User: Which surface does this antibody Fv cover on its target, a glutaredoxin domain-containing protein from Chlorophyta?

Target: MSASCAAVVRRSVQSCRAAPAPLRARAAARGVSTRSSVRVRAAGGDLKAEIKERNAANPVVVYSKTYCPFCTRVKSLLQEMGVKPIVIELDVIPDGDTVQATLAGVSGMRTVPQVFIGGELVGGCDDTVAAKTSGRLEGLLAAAGAI

Starting design: VH: EVQLQQSGAELVKPGASVKLSCTASGFTFDVPITHWVKQRPEQGLEWIGRINLQNGIIKYDPKFQGKATITADTSSNTAYLQLSSLTSEDTAVYYCARAPNMLYWGQGTTLTVSS VL: DIVLTQSQKFMSTSVGDRVSVTCKASQNIGSFLAWYQQKPGQSPKALIYSASDRFSGVPDRFTGSGSGTDFTLTISNVQSEDLAEYFCQQNYSAVNTFGGGTKLEIK

Here is the predicted structure of the unmutated complex.
Amino acid sequence: MSASCAAVVRRSVQSCRAAPAPLRARAAARGVSTRSSVRVRAAGGDLKAEIKERNAANPVVVYSKTYCPFCTRVKSLLQEMGVKPIVIELDVIPDGDTVQATLAGVSGMRTVPQVFIGGELVGGCDDTVAAKTSGRLEGLLAAAGAI
Amino acid sequence: EVQLQQSGAELVKPGASVKLSCTASGFTFDVPITHWVKQRPEQGLEWIGRINLQNGIIKYDPKFQGKATITADTSSNTAYLQLSSLTSEDTAVYYCARAPNMLYWGQGTTLTVSS
Amino acid sequence: DIVLTQSQKFMSTSVGDRVSVTCKASQNIGSFLAWYQQKPGQSPKALIYSASDRFSGVPDRFTGSGSGTDFTLTISNVQSEDLAEYFCQQNYSAVNTFGGGTKLEIK
């Protein structure tokens, strides 16, 4: 069960730096419900509050990209523990670059994956594996009601 | 719009049991955690317990073990609170709340236990 | 059980003032603390989660601060509609607890 985020993959770090997949190459079938927000609120202001609220309203939130092997590893680790996180695939949603940039103001991280449990940042892939190894991950998941 | 709709007020006799309900709607994604909270007249809030509707895991405050039974029906997105062996101390308003951080609250259900 | 102590049961203030409601945890709970407002005859309403994050729609005169064991809800420029009881609550533990509440009276 122990998963190393460095195993097998050619990524050099615990995170995936996006070469952004063109949104049009990944156009989800659904017209993404952009809010047509014409707000010019501070670029991260409304979105920053939405991100924080989503993270706090759900036991587990993972910010991810579909092509990132570290993101896949984190999602698999959580699945093996019986957890069904809310997953935000930043390369699929139409404002993903804006979401990721705003998320960096929330978390201090510019890369994926980013794992939040009970509204608190655990970190990326290596951080999540380390939390699993130390037993902290189970405690956070139980307190948030995920297990 | 997120709504937590609770069942109507109850007037019951000591020794009876009652089952209260809380139905959620309007969430744009699943928020499976439902908490139950008790508030006696002119008193503070007491956490009773919670249920995760997706996996069925329940936690209670030890003070409510044996008094409260929390259940759910995932198909209707409804959580239930059953209170048994009712006494006057169970007279209270009972709230449900959703999310690990109780961001969304129901309107409350008043339970009156009276001979 | 993690005990949350709100040492002031009652506080009195005037419109325009600044007031601070305190909450002390019996152990380090990090930032896993929320604040709720309950106006007479109403359900509790979330104000602050994660110690300092304002829930949507809450006026910016409500500010949460602190971490670990000592937490504060500060209400600046108090308004008459702030007449309410204020509760802290922790979700650090799977068994949640509330503080005893602080009733704010507006002169």
């Amino acid at each position: 069960m122990s998963a190393s985020c460095a195993a097998v993959v050619r990524r050099s770090v615990q995170s995936c730096r996006a070469a952004p997949a063109p949104l049009r190459a990944r156009a989800a079938a659904r017209g993404v419900s952009t809010r047509s927000s014409v707000r010019v609120r501070a670029a991260g202001g409304d979105l920053k509050a939405e991100i924080k609220e989503r993270n706090a309203a759900n036991p587990v939130v993972v910010y991810s990209k579909t092509y990132c092997p570290f993101c896949t590893r984190v999602k698999s680790l959580l699945q093996e523990m019986g957890v069904k996180p809310i997953v935000i695939e930043l390369d699929v949603i139409p404002d993903g670059d804006t979401v990721q940039a705003t998320l960096a103001g929330v978390s201090g991280m510019r890369t994926v994956p980013q794992v939040f449990i009970g509204g608190e940042l655990v970190g990326g892939c290596d951080d999540t594996v380390a939390a699993k190894t130390s037993g902290r991950l189970e405690g956070l998941l139980a307190a948030a009601g995920a297990i | 719009e997120v709504q937590l709709q609770q069942s109507g007020a109850e007037l019951v006799k000591p020794g009876a049991s009652v089952k209260l309900s809380c139905t959620a709607s309007g969430f744009t994604f699943d928020v499976p955690i439902t908490h139950w909270v008790k508030q006696r007249p002119e008193q503070g809030l007491e956490w009773i317990g919670r249920i995760n509707l997706q996996n069925g895991i329940i936690k209670y405050d030890p003070k409510f073990q044996g008094k409260a039974t929390i259940t759910a029906d995932t198909s209707s997105n409804t959580a239930y609170l059953q209170l048994s062996s009712l006494t006057s101390e169970d007279t209270a308003v009972y709230y449900c709340a959703r999310a690990p951080n109780m961001l969304y609250w129901g309107q409350g259900t008043t339970l009156t236990v009276s001979s | 059980d993690i005990v949350l102590t709100q040492s002031q049961k009652f506080m009195s203030t005037s419109v325009g003032d600044r007031v601070s409601v305190t909450c002390k945890a019996s152990q380090n709970i990090g930032s896993f603390l929320a604040w709720y407002q309950q106006k007479p005859g109403q359900s509790p309403k979330a104000l602050i989660y994660s110690a300092s994050d304002r829930f949507s729609g809450v006026p910016d005169r409500f500010t949460g601060s602190g971490s670990g064991t000592d937490f504060t809800l500060t209400i600046s420029n108090v308004q008459s509609e702030d007449l309410a009881e204020y509760f802290c609550q922790q979700n650090y533990s799977a068994v949640n607890t509330f503080g005893g509440g602080t009733k704010l009276e507006i002169k």

Advisor: It covers the helix bearing Lys52, Glu53, Ala56 and Ala57, the following Asn58 and Pro59, Glu120, and the C-terminal stretch from Leu140 to Ile147. Binder residues carry HC or LC for heavy or light chain, and target residues have no prefix. Numbering is sequential along each chain. All structures and binding effects here are computed, not measured.

User: Say whether HC Y104P with LC Y92M raises binding.

Advisor: It doesn't; predicted binding drops sharply. HC Tyr104 only grazes Glu53 and Ala57, and LC Tyr92 grazes Ala143. The mutant cannot be placed reliably, and such faint contacts don't explain why. Proline may distort the base of CDR-H3.

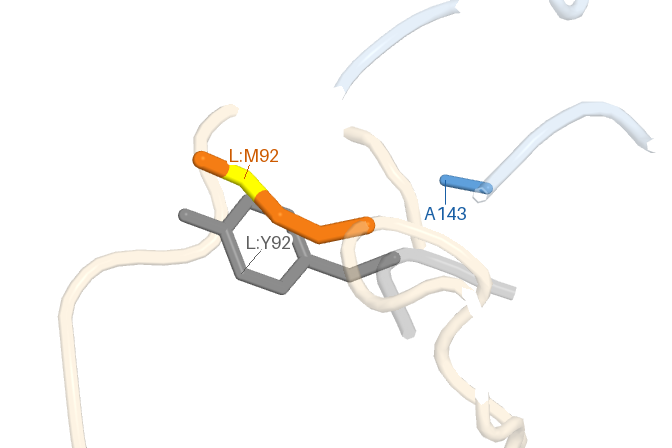
LC Y92M is shown near Ala143, with the old side chain gray, the new one orange and the target blue. Here and below, any dashes link polar atoms that lie close in one sampled model; the text counts only contacts that most of the models share.

User: What is your best estimate of whether HC R50V, A99I and L103W strengthen, weaken or preserve binding?

Advisor: They greatly weaken it, by this estimate. HC Arg50 hydrogen-bonds to the Ala142 and Ala143 backbone, HC Ala99 rests on Ala57, and HC Leu103 covers Ala56 and Ala57. No dependable pose emerges for the mutant. Valine cannot make arginine's bonds, and the larger CDR-H3 residues may crowd the helix.

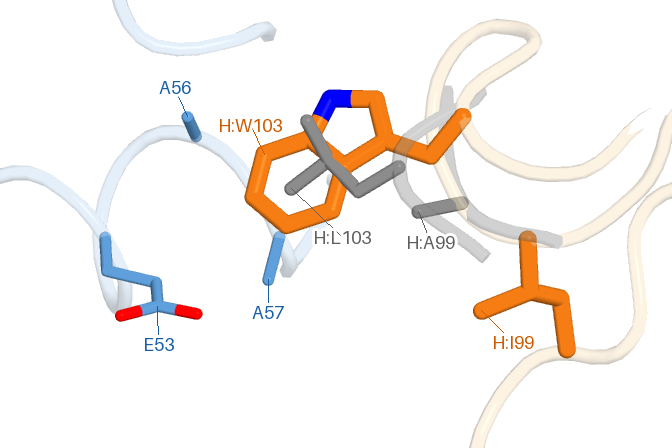
HC L103W and A99I appear with Glu53, Ala56 and Ala57.

User: Assess whether HC Y104N with LC S56D damages binding.

Advisor: It does; predicted binding suffers badly. Both original residues skim Glu53, and the mutant's placement is uncertain. Aspartate might repel Glu53, or HC Tyr104 might be needed to support its loop.

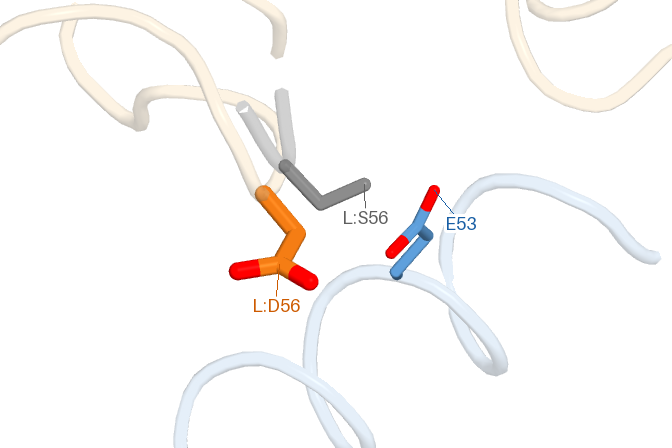
LC S56D is overlaid on the earlier design's pose beside Glu53.

User: Give me a call on HC F29Y with R50T: keep, cut, or indifferent?

Advisor: Cut; predicted binding is far worse, so the start remains the working design. There, HC Phe29 in CDR-H1 lies against Asn58. The mutant has no trustworthy pose, but threonine is probably too short to reach the backbone that HC Arg50 holds.

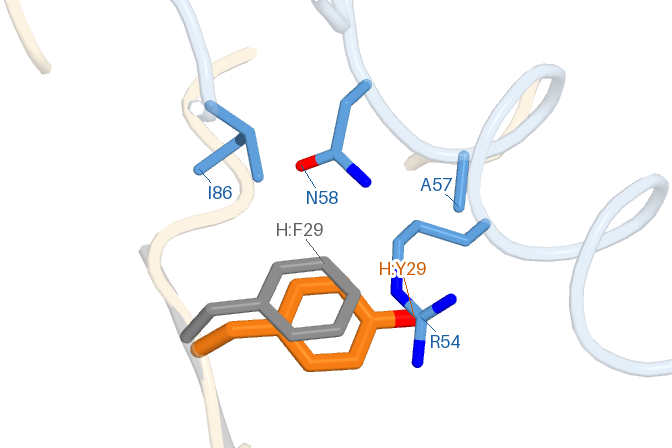
HC F29Y is overlaid on the earlier pose with Arg54, Ala57, Asn58 and Ile86.

User: Say whether HC P100T with LC Y49R raises binding.

Advisor: It does, in the prediction, and this becomes the working design. In CDR-H3, HC Pro100 nestles against Ala57, Asn58, Pro59 and Ala144. Threonine offers the backbone NH and hydroxyl that proline lacks, and bonds to Ala57's backbone through both its main chain and side chain. HC Asn101 gains a backbone bond with Ala56. At framework position LC 49, arginine leaves Lys52 and bonds to Gly119's backbone. The backbone pairing plausibly helps, though neither swap is isolated.

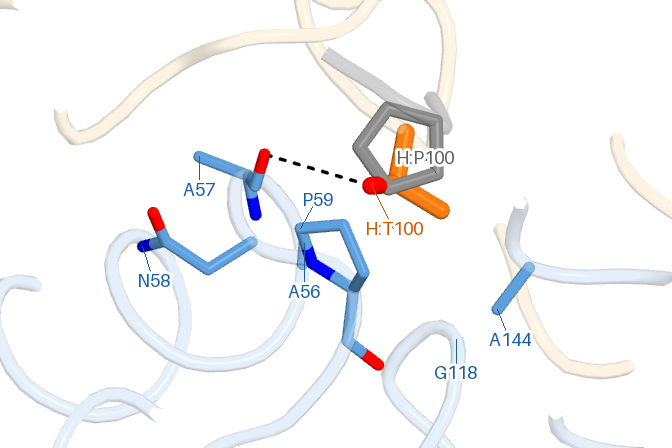
HC P100T is shown with Ala56, Ala57, Asn58, Pro59 and Ala144.

User: Would you estimate that HC T100F with LC A94E strengthens, weakens or preserves binding?

Advisor: Weakens, by this estimate. Phenylalanine keeps the backbone pairing with Ala57 and reaches Gly118, but threonine's side-chain bond goes, as does a bond from HC Asn101 to Gly118. LC Glu94 in CDR-L3 settles against Ala142. The added packing seems a poor trade for those hydrogen bonds.

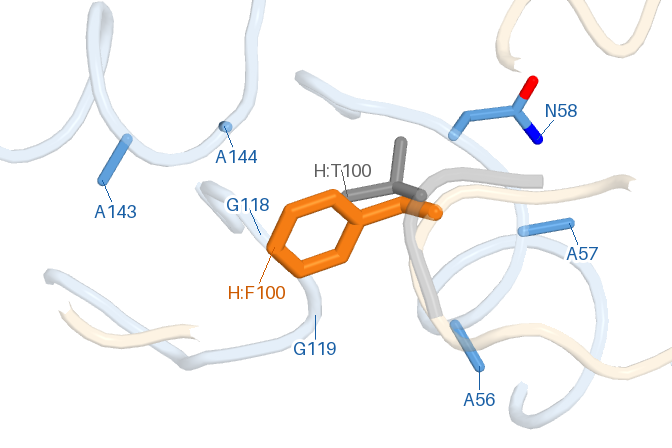
HC T100F appears with Ala57, Gly118 and Ala144.

User: Assess whether HC N101Q with LC G30E damages binding.

Advisor: It doesn't; predicted binding improves, and both swaps join the working design. LC Gly30 in CDR-L1 has no lasting contact, whereas glutamate forms a salt bridge with Arg136. HC Gln101 keeps the backbone pairing with Ala56 and the bond to Gly118, but drops asparagine's side-chain bond to Ala56. The new charge pair is the likelier contributor.

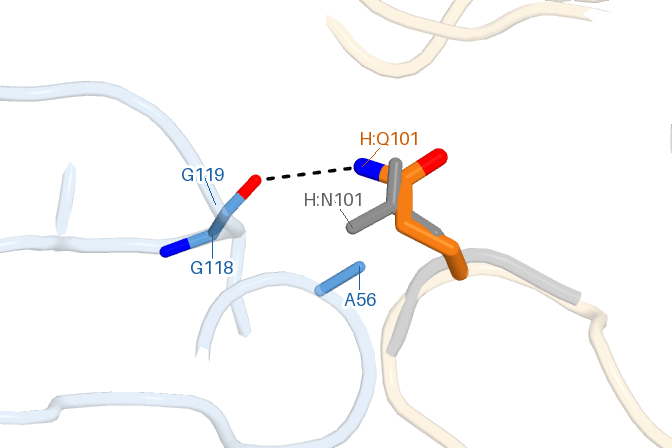
HC N101Q is shown with Ala56, Gly118 and Gly119.

User: Keep, cut, or indifferent on HC Q101N with LC E30Y?

Advisor: Cut; predicted binding worsens. Asparagine recovers its bond to Ala56, but the uncharged tyrosine lets go of Arg136. That again suggests the salt bridge matters, though the two positions still change together.

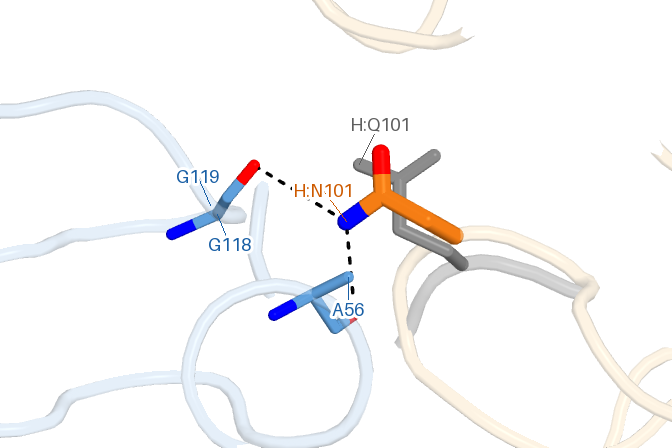
HC Q101N is shown with Ala56, Gly118 and Gly119.

User: Say whether HC D30I with L103T raises binding.

Advisor: It doesn't; it lowers predicted binding. HC 30 only brushes Asn58 with either residue. The shorter, polar HC Thr103 loses leucine's contact with Ala57, and LC Arg49 gives up its Gly119 bond and a salt bridge to Glu120. Either loss could contribute.

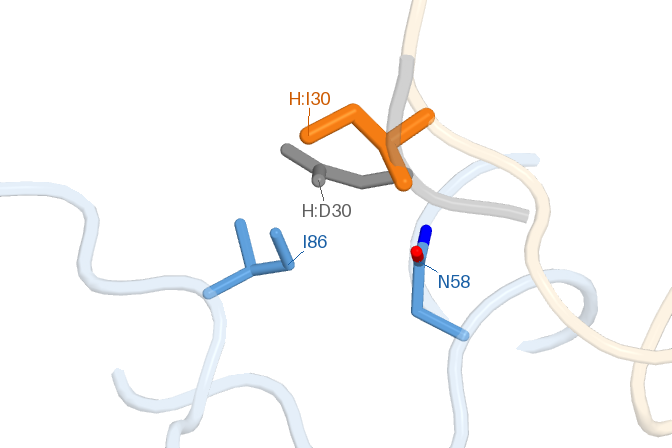
HC D30I appears beside Asn58 and Ile86.

User: What is your best estimate for HC N52H with LC F32Y and S50G: stronger, weaker or preserved binding?

Advisor: Much weaker, by this estimate. In CDR-H2, histidine loses HC Asn52's bond to the Gly145 backbone, and HC Asn55 releases Ala146. LC Gly50 replaces serine's bond to Glu120 with a backbone one, while LC Tyr32 covers Glu120 and Leu140 as phenylalanine does. A looser hold on the target's tail may be part of the cost.

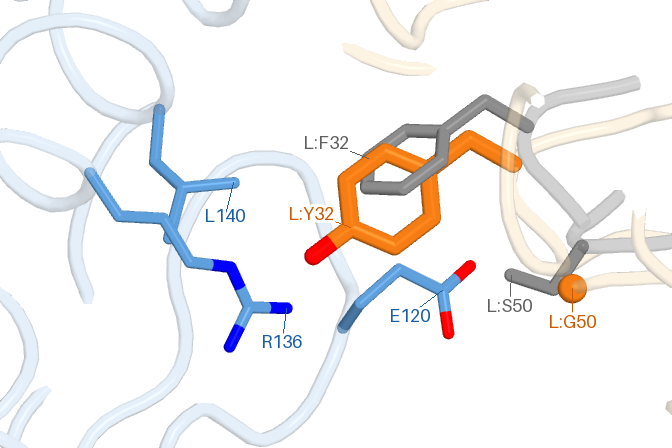
LC F32Y and S50G are shown with Glu120, Arg136 and Leu140.

User: Assess whether HC A99F with T100A damages binding.

Advisor: It does; modelled binding suffers. HC Phe99 extends its contact from Ala57 to Glu53 and Ala56, but HC Leu103 loses Ala57. HC Ala100 pairs with the helix backbone yet lacks threonine's side-chain bond and Ala144 contact. Extra bulk apparently doesn't repay these losses.

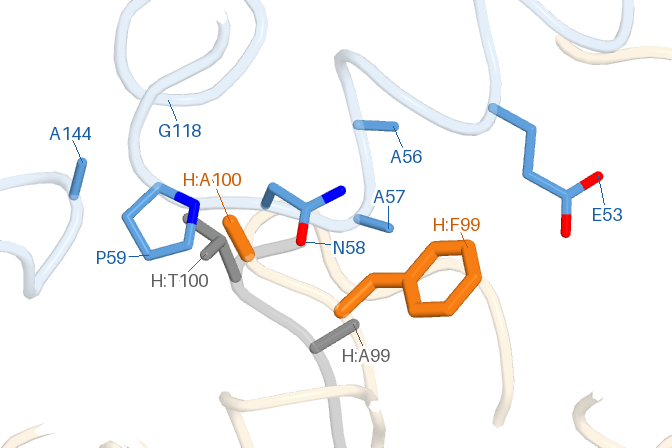
HC T100A and A99F appear with Glu53, Ala56, Ala57 and Ala144.

User: Give me a call on HC R50K with LC D53Y and R54Y.

Advisor: Cut; predicted binding worsens. Lysine, lacking arginine's branched tip, bonds to Ala143 but not Ala142. In CDR-L2, LC Tyr53 forfeits aspartate's salt bridge with Lys52, while LC 54 stays marginal. Both lost polar contacts are plausible causes.

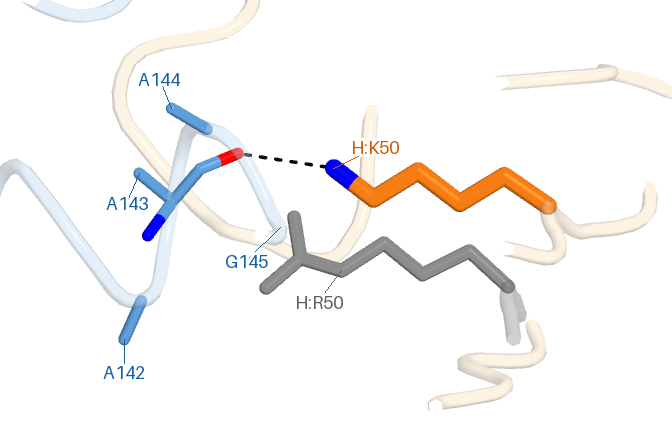
HC R50K is shown with Ala142, Ala143, Ala144 and Gly145.

User: Say whether HC T100F with LC S50G and S93Y raises binding.

Advisor: It doesn't; predicted binding falls steeply. HC Phe100 lies on Gly118, Ala143 and Ala144 but loses all hydrogen bonding to Ala57. LC Gly50 again reaches Glu120 through its backbone, and LC 93 only skims Ala143 before and after. Removing the threonine and LC Ser50 hydroxyls may be what hurts.

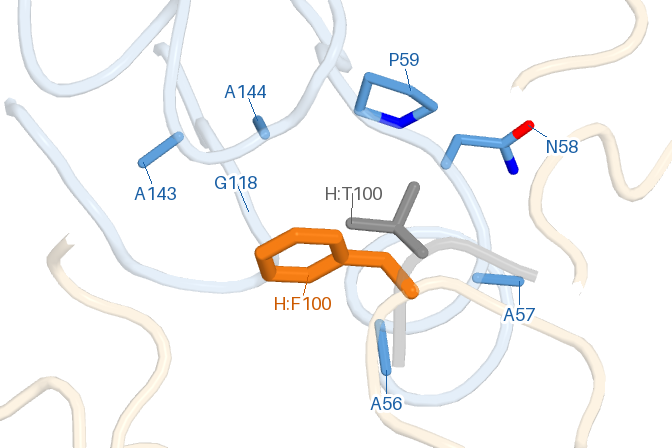
HC T100F appears with Ala57, Gly118, Ala143 and Ala144.

User: Would HC V31A and A99G with LC R49Y strengthen, weaken or preserve binding?

Advisor: Strengthen, by this estimate, so all three enter the working design. HC Ala31 makes a backbone hydrogen bond to Asn58, which valine merely brushes, and HC Gly99 eases off Ala57. The restored LC Tyr49 trades Gly119 and Glu120 for packing along Lys52, Glu53 and Ala56. Smaller HC side chains may let the loops seat better, but no swap can take sole credit.

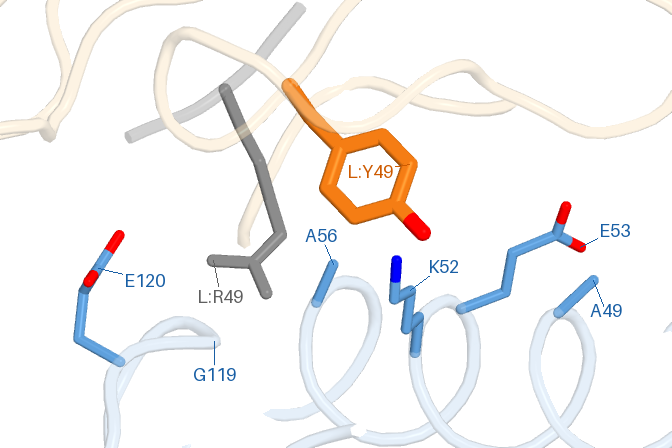
LC R49Y is shown with Lys52, Glu53, Ala56, Gly119 and Glu120.

User: Assess whether HC L103I with LC F32I and Y49L damages binding.

Advisor: It doesn't; predicted binding is about stable, and the working design stands. HC Ile103 covers Glu53, Ala56 and Ala57 like leucine. LC Ile32 loses Leu140, and LC Leu49 largely leaves the helix. New backbone bonds, from HC Thr100 to Ala56 and LC Arg54 to Lys52, may compensate.

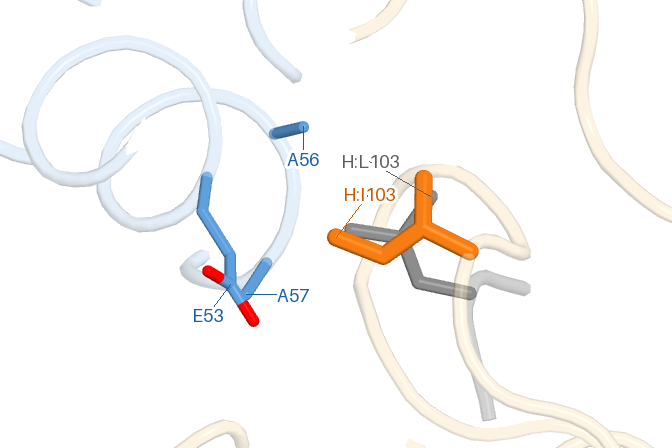
HC L103I appears with Glu53, Ala56 and Ala57.

User: Keep, cut, or indifferent on LC S50R with F55N?

Advisor: Indifferent; predicted binding is roughly flat, so neither is adopted. Arginine turns serine's hydrogen bond with Glu120 into a salt bridge and bonds to Gly119's backbone. However, LC Asn55 loses phenylalanine's contact with Glu53, and LC Phe32 leaves Glu120. The gains and losses seem to cancel.

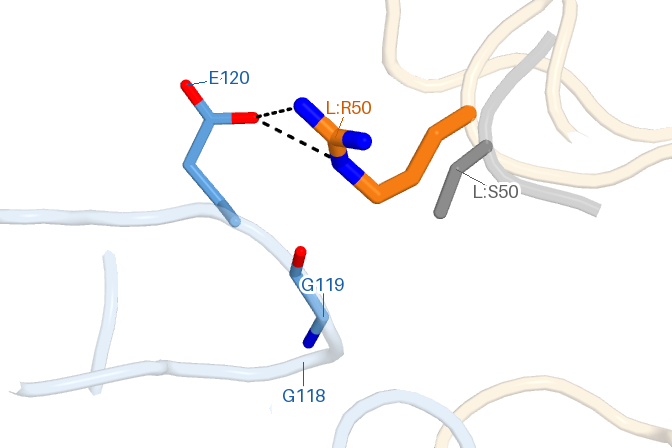
LC S50R is shown with Gly118, Gly119 and Glu120.

User: Say whether HC Q101H with LC Y49K raises binding.

Advisor: It doesn't; predicted binding is about level, and the working design is unchanged. Histidine reproduces glutamine's contacts with Ala56 and Gly118. Lysine exchanges tyrosine's packing on Lys52 and Glu53 for a Gly119 backbone bond and a Glu120 salt bridge, apparently an even trade.

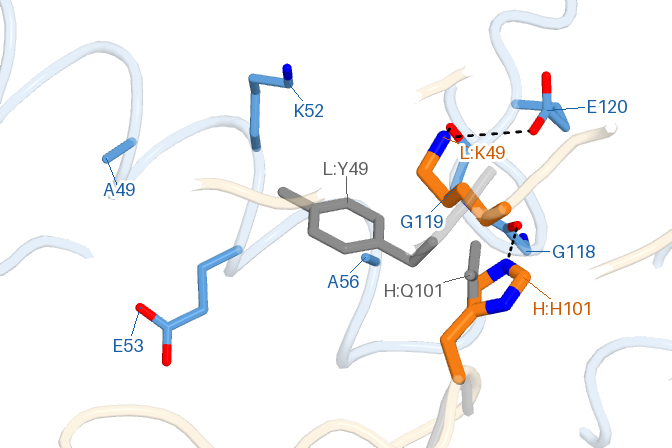
LC Y49K and HC Q101H appear with Lys52, Glu53, Ala56, Gly118, Gly119 and Glu120.

User: Which design is best overall, and what does this target want?

Advisor: The best carries HC V31A, A99G, P100T and N101Q with LC G30E. It is predicted to bind far better than the start, with a confidently modelled interface.

Final design: VH: EVQLQQSGAELVKPGASVKLSCTASGFTFDAPITHWVKQRPEQGLEWIGRINLQNGIIKYDPKFQGKATITADTSSNTAYLQLSSLTSEDTAVYYCARGTQMLYWGQGTTLTVSS VL: DIVLTQSQKFMSTSVGDRVSVTCKASQNIESFLAWYQQKPGQSPKALIYSASDRFSGVPDRFTGSGSGTDFTLTISNVQSEDLAEYFCQQNYSAVNTFGGGTKLEIK

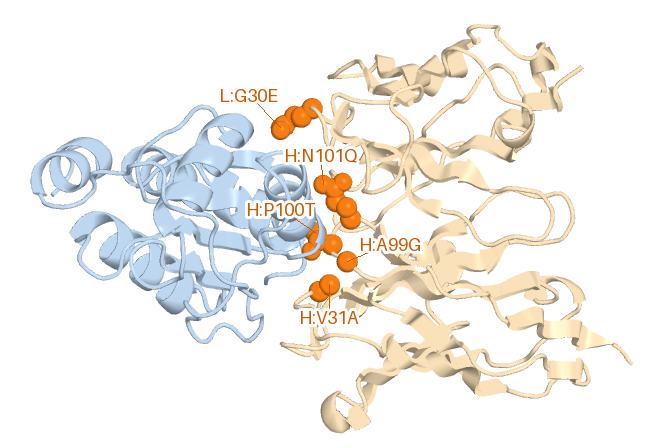
The whole complex shows the target in pale blue, the binder in pale orange and the side chains changed from the start as orange spheres.

The predictions favor hydrogen bonds to the exposed backbone of this alanine- and glycine-rich surface, although grouped swaps make each preference an inference. Around Ala56, Ala57 and Gly118, that means threonine at HC 100 and a donor such as glutamine or histidine at HC 101, with small residues at HC 31 and 99. Along the C-terminal stretch, it means HC Arg50, Asn52 and Asn55.

They also favor acids at LC 30 and 53 facing Arg136 and Lys52, serine or arginine at LC 50 for Glu120, and leucine or isoleucine at HC 103 against the helix. LC 49 accepts varied side chains. The swaps to avoid are those found in mutants with weaker predicted binding, especially replacing HC Arg50 or Tyr104, adding bulk at HC 99 or 100, and putting glycine at LC 50.